# Mutating a minibinder against a DUF3846 domain-containing protein

The target was a bacterial DUF3846 domain-containing protein.

Target sequence: MPSGQTKILRTDGTEEIINRKVPWTELETILNCDCFDTVNLHDGHVMLVDDNGIADAKQINHKATDLYHGVCRPGTTFPIVGDVAIVWDEDFA

Starting minibinder: MSARERARRYRRKFLRYLERLEIARELGEPFISVDSQGNEQVITEEQLARKVRRFYAFFLAALAAV

This is the structural model for those sequences.
Amino acid sequence: MPSGQTKILRTDGTEEIINRKVPWTELETILNCDCFDTVNLHDGHVMLVDDNGIADAKQINHKATDLYHGVCRPGTTFPIVGDVAIVWDEDFA
Amino acid sequence: MSARERARRYRRKFLRYLERLEIARELGEPFISVDSQGNEQVITEEQLARKVRRFYAFFLAALAAV
Repeated sequence: MPSGQTKILRTDGTEEIINRKVPWTELETILNCDCFDTVNLHDGHVMLVDDNGIADAKQINHKATDLYHGVCRPGTTFPIVGDVAIVWDEDFA
Repeated sequence: MSARERARRYRRKFLRYLERLEIARELGEPFISVDSQGNEQVITEEQLARKVRRFYAFFLAALAAV
């Protein structure tokens, strides 16, 4: 993904590219979350995840879960739920 | 979630990542994060430092909205 873009991965498997850096408070609205956490990905990207998604019973995001497991050591799997955003780590400061 | 609760959650994340950064610095090794299902993620000192700065900034912004 080119720098200066924001990718949204929805739980239904659709992807949306926003051709700008999106402020993190706007990302809270886009992801429909009040508080997010971050997952570092191998390629210099960071994934924003709804910190309360499990408690809110959001749907499993299979693509996001695969990305998360790609940066975890092998073990029992924990799903990522809800829509997520993927941005360049350096763009998201 | 109330604005105060949101600010408290970001403060808690900032403090948690700060503690992890201090541990990584003391040991000279990356931090091993374990989720509730036993998945392990290796988090480097540089990544922890960035999370600390980000979640502190998020906390301050959330606090300003209270």

All structures and outcomes here were computed from models of the binding interface, and none was measured.

## Step 1: isoleucine 32 to valine and glutamine 37 to glutamate

In the binder's loop, Ile32 grazed target Arg73 and Gln37 rested on target Phe78. Mutated together, they gave a predicted binder comparable to the starting design, which was retained. Val32 made no lasting contact, while the similarly shaped Glu37 still lay on Phe78.

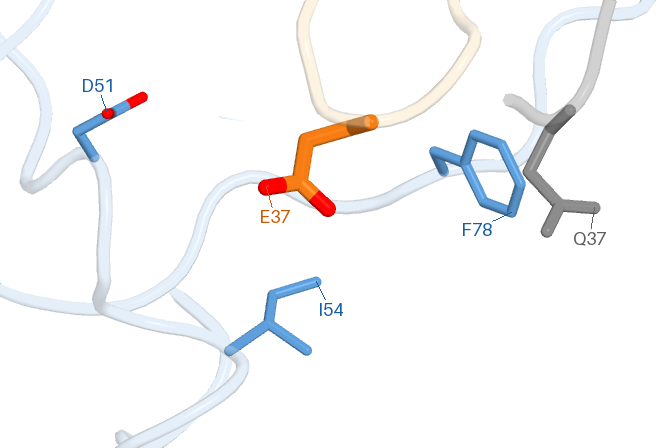
Glutamine 37 to glutamate near target Asp51, Ile54 and Phe78, with the old side chain gray, the new one orange and target residues blue. The close-ups each come from a single predicted structure, whose polar contacts are dashed; the discussion ignores those that don't recur across predictions.

## Step 2: alanine 61 to methionine

Ala61, in the binder's second helix, sat against target Trp24. Methionine made a poorer predicted binder and was dropped. It still touched Trp24 but gained no new partner, and binder Lys51 lost its hydrogen bond to target Asn40. The site may suit a small side chain.

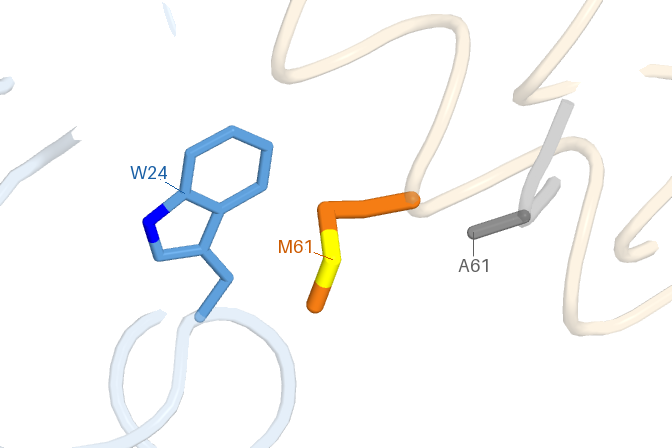
Alanine 61 to methionine beside target Trp24.

## Step 3: arginine 6 to asparagine

From the binder's first helix, Arg6 formed a salt bridge with target Glu28 and a hydrogen bond to the backbone of target Asp34. The mutant was a much poorer predicted binder and was discarded. Asn6 only brushed Asp34, probably lacking both the reach and the charge for this acidic patch.

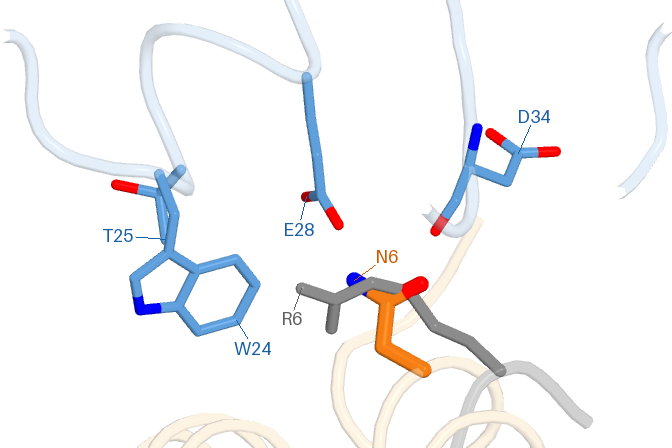
Arginine 6 to asparagine near target Trp24, Glu28 and Asp34.

## Step 4: glutamine 47 to aspartate

Gln47, in the binder's second helix, leaned on target Asn40. This step yielded a poorer predicted binder and was not kept. Asp47 held that contact, but binder Arg54 traded its hydrogen bond to the backbone of target Asp89 for bonds to target Thr38 and Asn40, and binder Lys51 let go of Asn40. The shorter, acidic side chain may have unsettled this polar network.

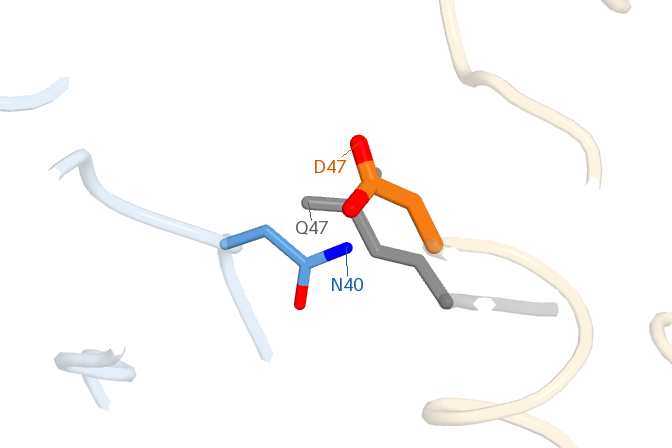
Glutamine 47 to aspartate beside target Asn40.

## Step 5: arginine 6 to methionine and glutamine 41 to leucine

Binder Arg6 engaged target Glu28 and Asp34, while loop residue Gln41 touched target Val71 and hydrogen-bonded to the backbone of target Asn40. The double mutant, a poorer predicted binder, was set aside. Met6 lay against Glu28 and Asp34, and Leu41 against Val71, but the polar bonds were gone. Losing the charge at position 6 would fit step 3, though neither mutation was tested alone.

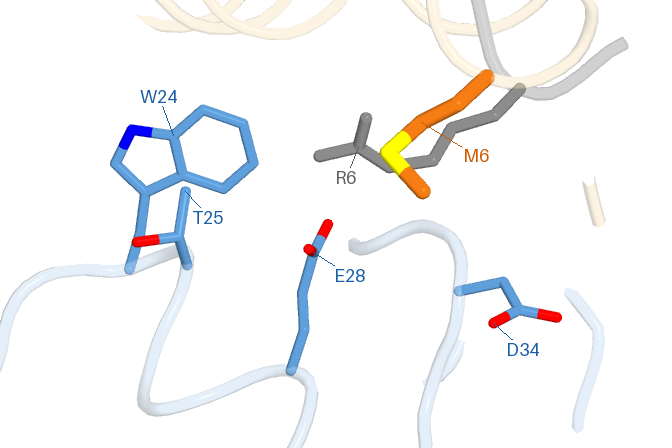
Arginine 6 to methionine near target Trp24, Glu28 and Asp34.

## Step 6: phenylalanine 55 to tryptophan

Phe55, in the binder's second helix, covered target Asp37 and Thr38. Tryptophan produced a far poorer predicted binder and was rejected. It also reached target Phe36, but binder Tyr17 lost its hydrogen bond to Asp37, and binder Glu40 its backbone bond to target Arg73. The larger ring plausibly crowded neighboring contacts apart.

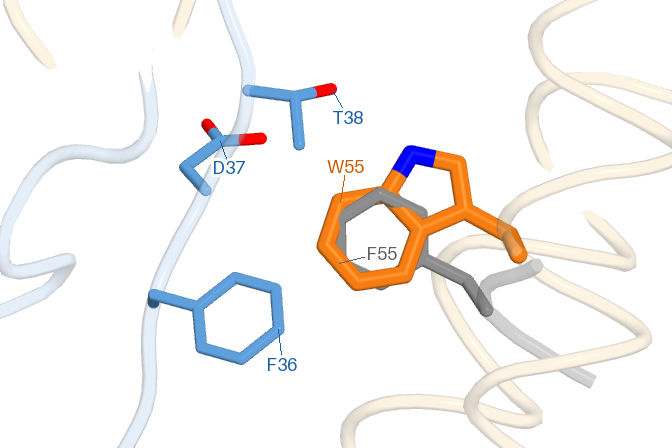
Phenylalanine 55 to tryptophan over target Phe36, Asp37 and Thr38.

## Step 7: glutamine 41 to threonine

Binder Gln41 contacted target Val71 and the backbone of target Asn40. With threonine, the design was neither a better nor a poorer predicted binder, so glutamine stayed. Thr41 touched target Cys72 instead, suggesting that the original contacts were dispensable.

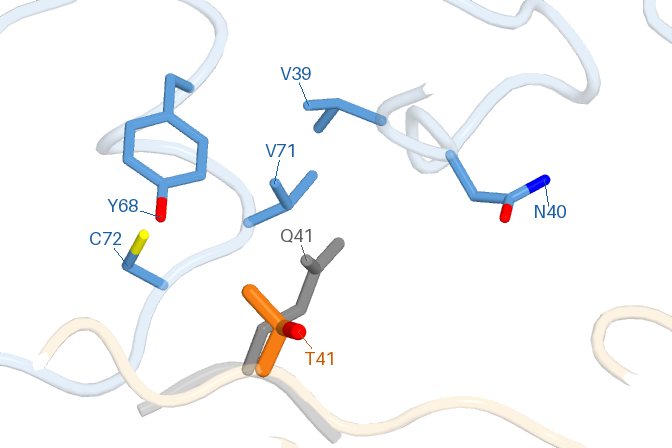
Glutamine 41 to threonine near target Asn40, Val71 and Cys72.

## Step 8: arginine 50 to leucine

Arg50, in the binder's second helix, formed a salt bridge with target Asp89. A poorer predicted binder resulted, and leucine was not adopted. Leu50 still touched Asp89, but probably offered nothing to replace the charge pairing.

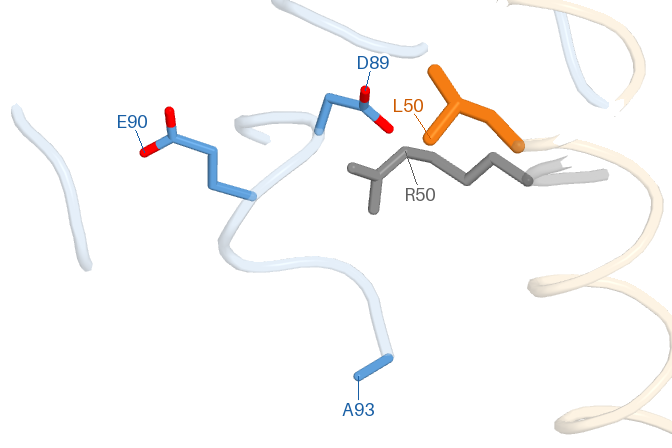
Arginine 50 to leucine near target Asp89, Glu90 and Ala93.

## Step 9: phenylalanine 55 to histidine

Binder Phe55 lay across target Asp37 and Thr38. The histidine version was about as good a predicted binder and did not displace the best design so far. His55 stayed on Asp37 and hydrogen-bonded to Thr38, while binder Lys51 lost side-chain bonds to target Thr38 and Asn40. Alongside step 6, this suggested that ring size mattered more than polarity.

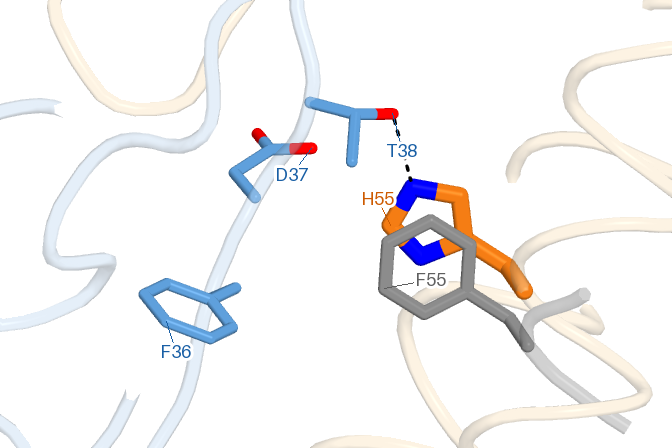
Phenylalanine 55 to histidine over target Phe36, Asp37 and Thr38.

## Step 10: glutamate 40 to leucine

Glu40, in the binder's loop, held target Arg73 through packing, a salt bridge and a hydrogen bond between backbones. Leucine left an equivalent predicted binder and was not carried forward. The packing and backbone bond survived, so the salt bridge apparently added little.

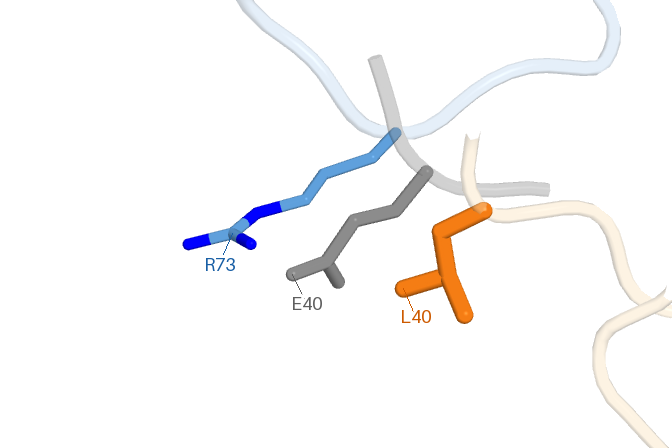
Glutamate 40 to leucine beside target Arg73.

## Step 11: arginine 50 to tryptophan

Binder Arg50 paired with target Asp89. This mutant was a similar predicted binder, and arginine remained. Trp50 spread over target Thr38, Val46, Asp89 and Phe92 and hydrogen-bonded to the Asp89 backbone. These gains may have offset the loss of salt bridges to Asp89 from binder positions 50 and 54.

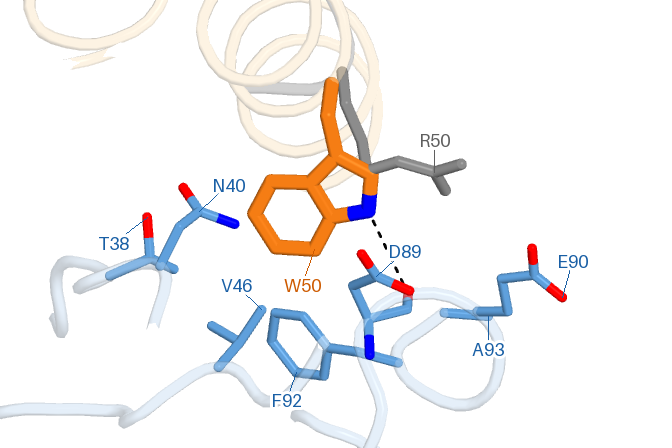
Arginine 50 to tryptophan among target Thr38, Val46, Asp89 and Phe92.

## Step 12: methionine 1 to isoleucine and arginine 54 to lysine

The binder's N-terminal Met1 touched target Asp34. Arg54, in its second helix, bonded to the side chain and backbone of target Asp89 and rested on target Phe92. The pair made a better predicted binder, which became the best design so far. Ile1 and Lys54 preserved those contacts, and Lys54 added target Ala93. Binder Arg9 lost its salt bridge to target Asp51 and settled against target Cys35. Lysine may have fitted the target's C-terminus more snugly, but the credit could not be divided between the mutations.

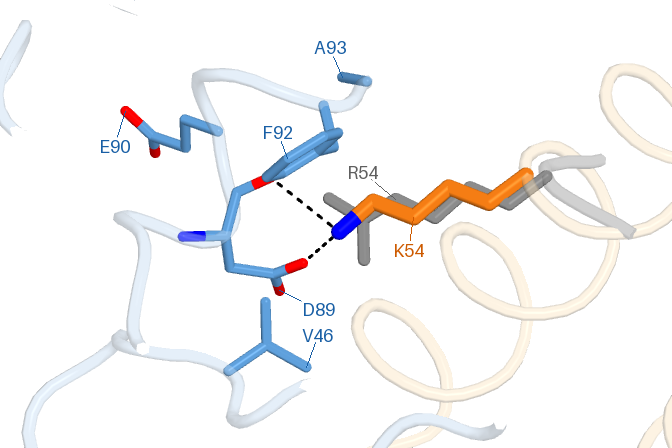
Arginine 54 to lysine near target Asp89, Phe92 and Ala93.

## Step 13: glutamine 47 to serine

Binder Gln47 still rested against target Asn40. Serine gave a poorer predicted binder and was abandoned. Ser47 hydrogen-bonded to Asn40, while binder Lys51 lost its own bond there. As with aspartate, a shorter side chain seemed a poor substitute for glutamine.

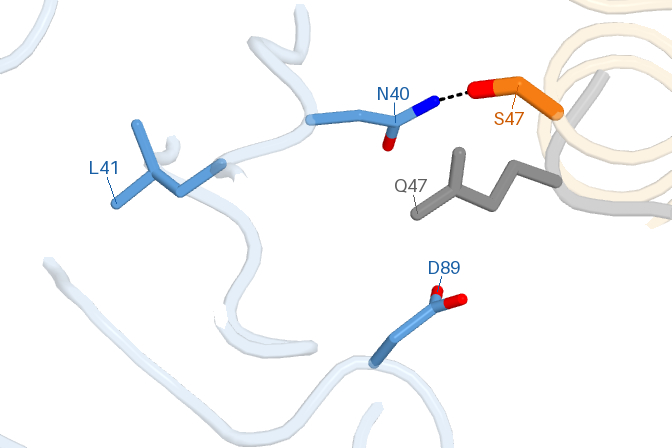
Glutamine 47 to serine near target Asn40, Leu41 and Asp89.

## Step 14: arginine 50 to tyrosine

Binder Arg50 retained its salt bridge to target Asp89. The tyrosine mutant proved a much poorer predicted binder and went no further. Tyr50 touched target Asn40, Val46 and Asp89, but made neither arginine's salt bridge nor tryptophan's backbone bond. In the binder's loop, Glu40 released target Arg73 and Asp35 lost its bond to target Tyr68. Like leucine, tyrosine probably suffered from leaving Asp89 without a polar partner at this position.

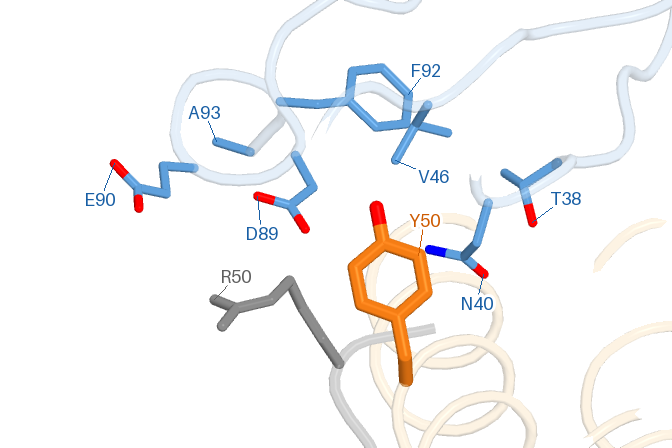
Arginine 50 to tyrosine among target Asn40, Val46 and Asp89.

## Step 15: phenylalanine 58 to arginine

Phe58, in the binder's second helix, nestled against target Trp24 and Phe36. Arginine made a better predicted binder, and this became the best design so far. Arg58 kept both aromatic partners and added a hydrogen bond to the backbone of target Ala93. Its long side chain could likely pack against the rings while bringing a positive charge toward the acidic C-terminal stretch.

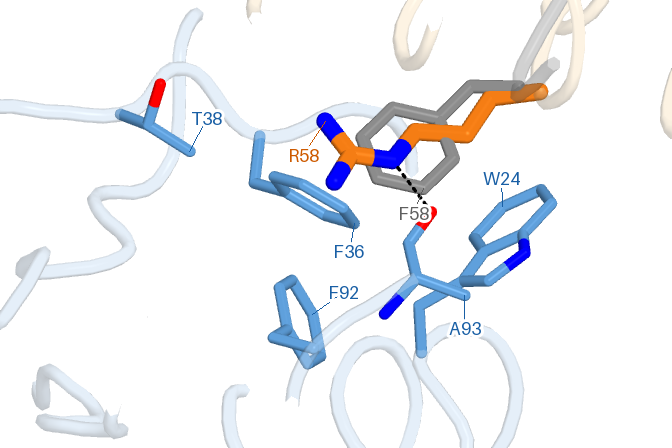
Phenylalanine 58 to arginine near target Trp24, Phe36 and Ala93.

## Step 16: glutamine 41 to alanine and lysine 54 to methionine

Binder Gln41 by now only skimmed the target around Asn40 and Val71. Binder Lys54 salt-bridged to target Asp89, bonded to the backbone at Asp89 and Phe92, and touched Ala93. Together the mutations gave a far poorer predicted binder and were discarded. Ala41 made little contact. Met54 lay on target Phe36, Phe92 and Ala93 without polar bonds, and binder Arg58 lost its bond to Ala93. Since position 41 had tolerated threonine, losing lysine was the likelier cause, although it was not isolated.

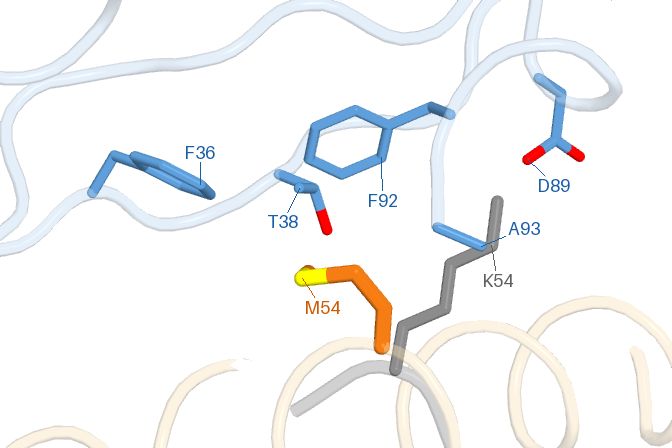
Lysine 54 to methionine near target Phe36, Asp89, Phe92 and Ala93.

## Step 17: asparagine 39 to histidine

Asn39, in the binder's loop, hydrogen-bonded to target Tyr68 and touched target Thr76 and Phe78. Histidine yielded an equally good predicted binder, leaving the best design so far in place. His39 reproduced those contacts and also leaned on Tyr68, apparently filling the same role.

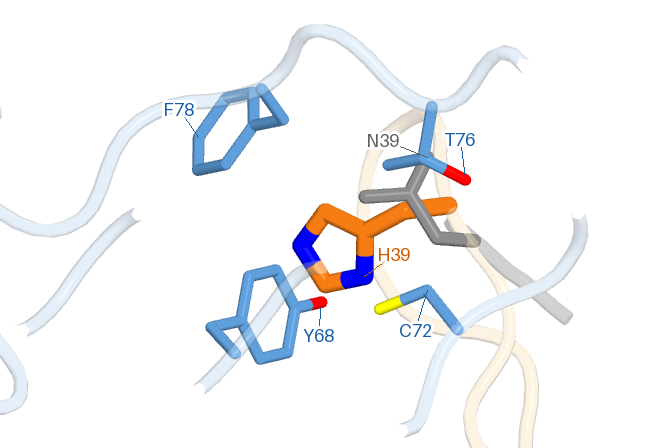
Asparagine 39 to histidine among target Tyr68, Thr76 and Phe78.

## Step 18: arginine 9 to leucine

Arg9, in the binder's first helix, lay against target Cys35. The result was a much poorer predicted binder, and it was not kept. Leu9 found no stable partner, the binder shifted on the target, and binder Arg6 lost hold of target Trp24 and Glu28. Arginine's charge may have helped position this helix on an acidic surface, but its modest contact alone did not explain so large an effect.

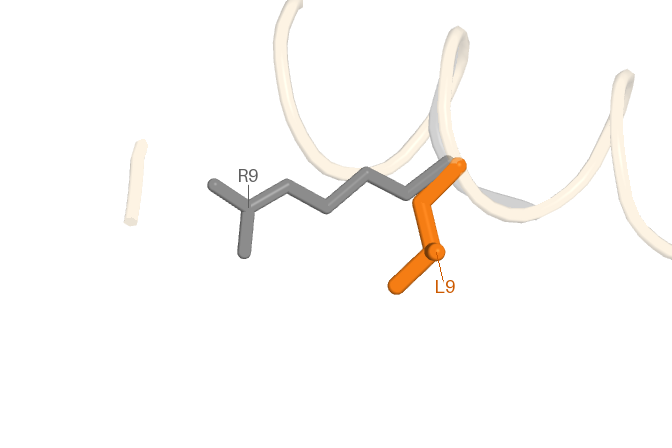
Arginine 9 to leucine, with the old binder overlaid on the new pose and no target residue near enough to draw.

## The resulting design

The best design overall came from step 15 and carried methionine 1 to isoleucine, arginine 54 to lysine and phenylalanine 58 to arginine. It was a far better predicted binder than the starting design, with a confidently modelled interface.

Final sequence: ISARERARRYRRKFLRYLERLEIARELGEPFISVDSQGNEQVITEEQLARKVRKFYARFLAALAAV

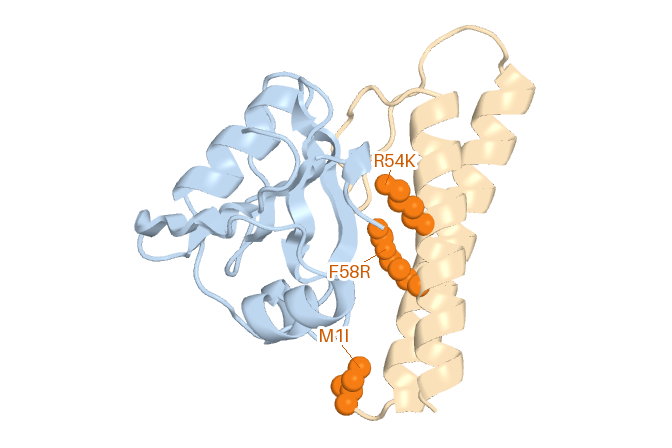
The final complex, with the target pale blue, the binder pale orange and the mutated side chains as orange spheres.

## What the predictions favored

The predictions favored long, positively charged side chains facing the target's acidic surfaces. In the binder's first helix, that meant Arg6 at target Glu28 and Arg9 near target Cys35. In the second, it meant Arg50 and Lys54 at target Asp89, with Arg58 spanning target Trp24, Phe36 and Ala93. Binder Tyr10, Lys13, Tyr17 and Lys51 also bonded to the target, around Glu28, Phe36 to Asn40 and Asp51, but were never mutated.

Elsewhere on the binder, the models preferred glutamine at 47, phenylalanine or histidine at 55, and alanine at 61. The loop was more forgiving, accepting changes at 32, 37, 39, 40 and 41 without gain.

The changes to avoid were extra bulk at binder positions 55 and 61, shorter side chains at 47, and neutral replacements at 6, 9, 50 and probably 54. Among those replacements, only tryptophan at 50, with broad packing and a hydrogen bond, maintained predicted binding.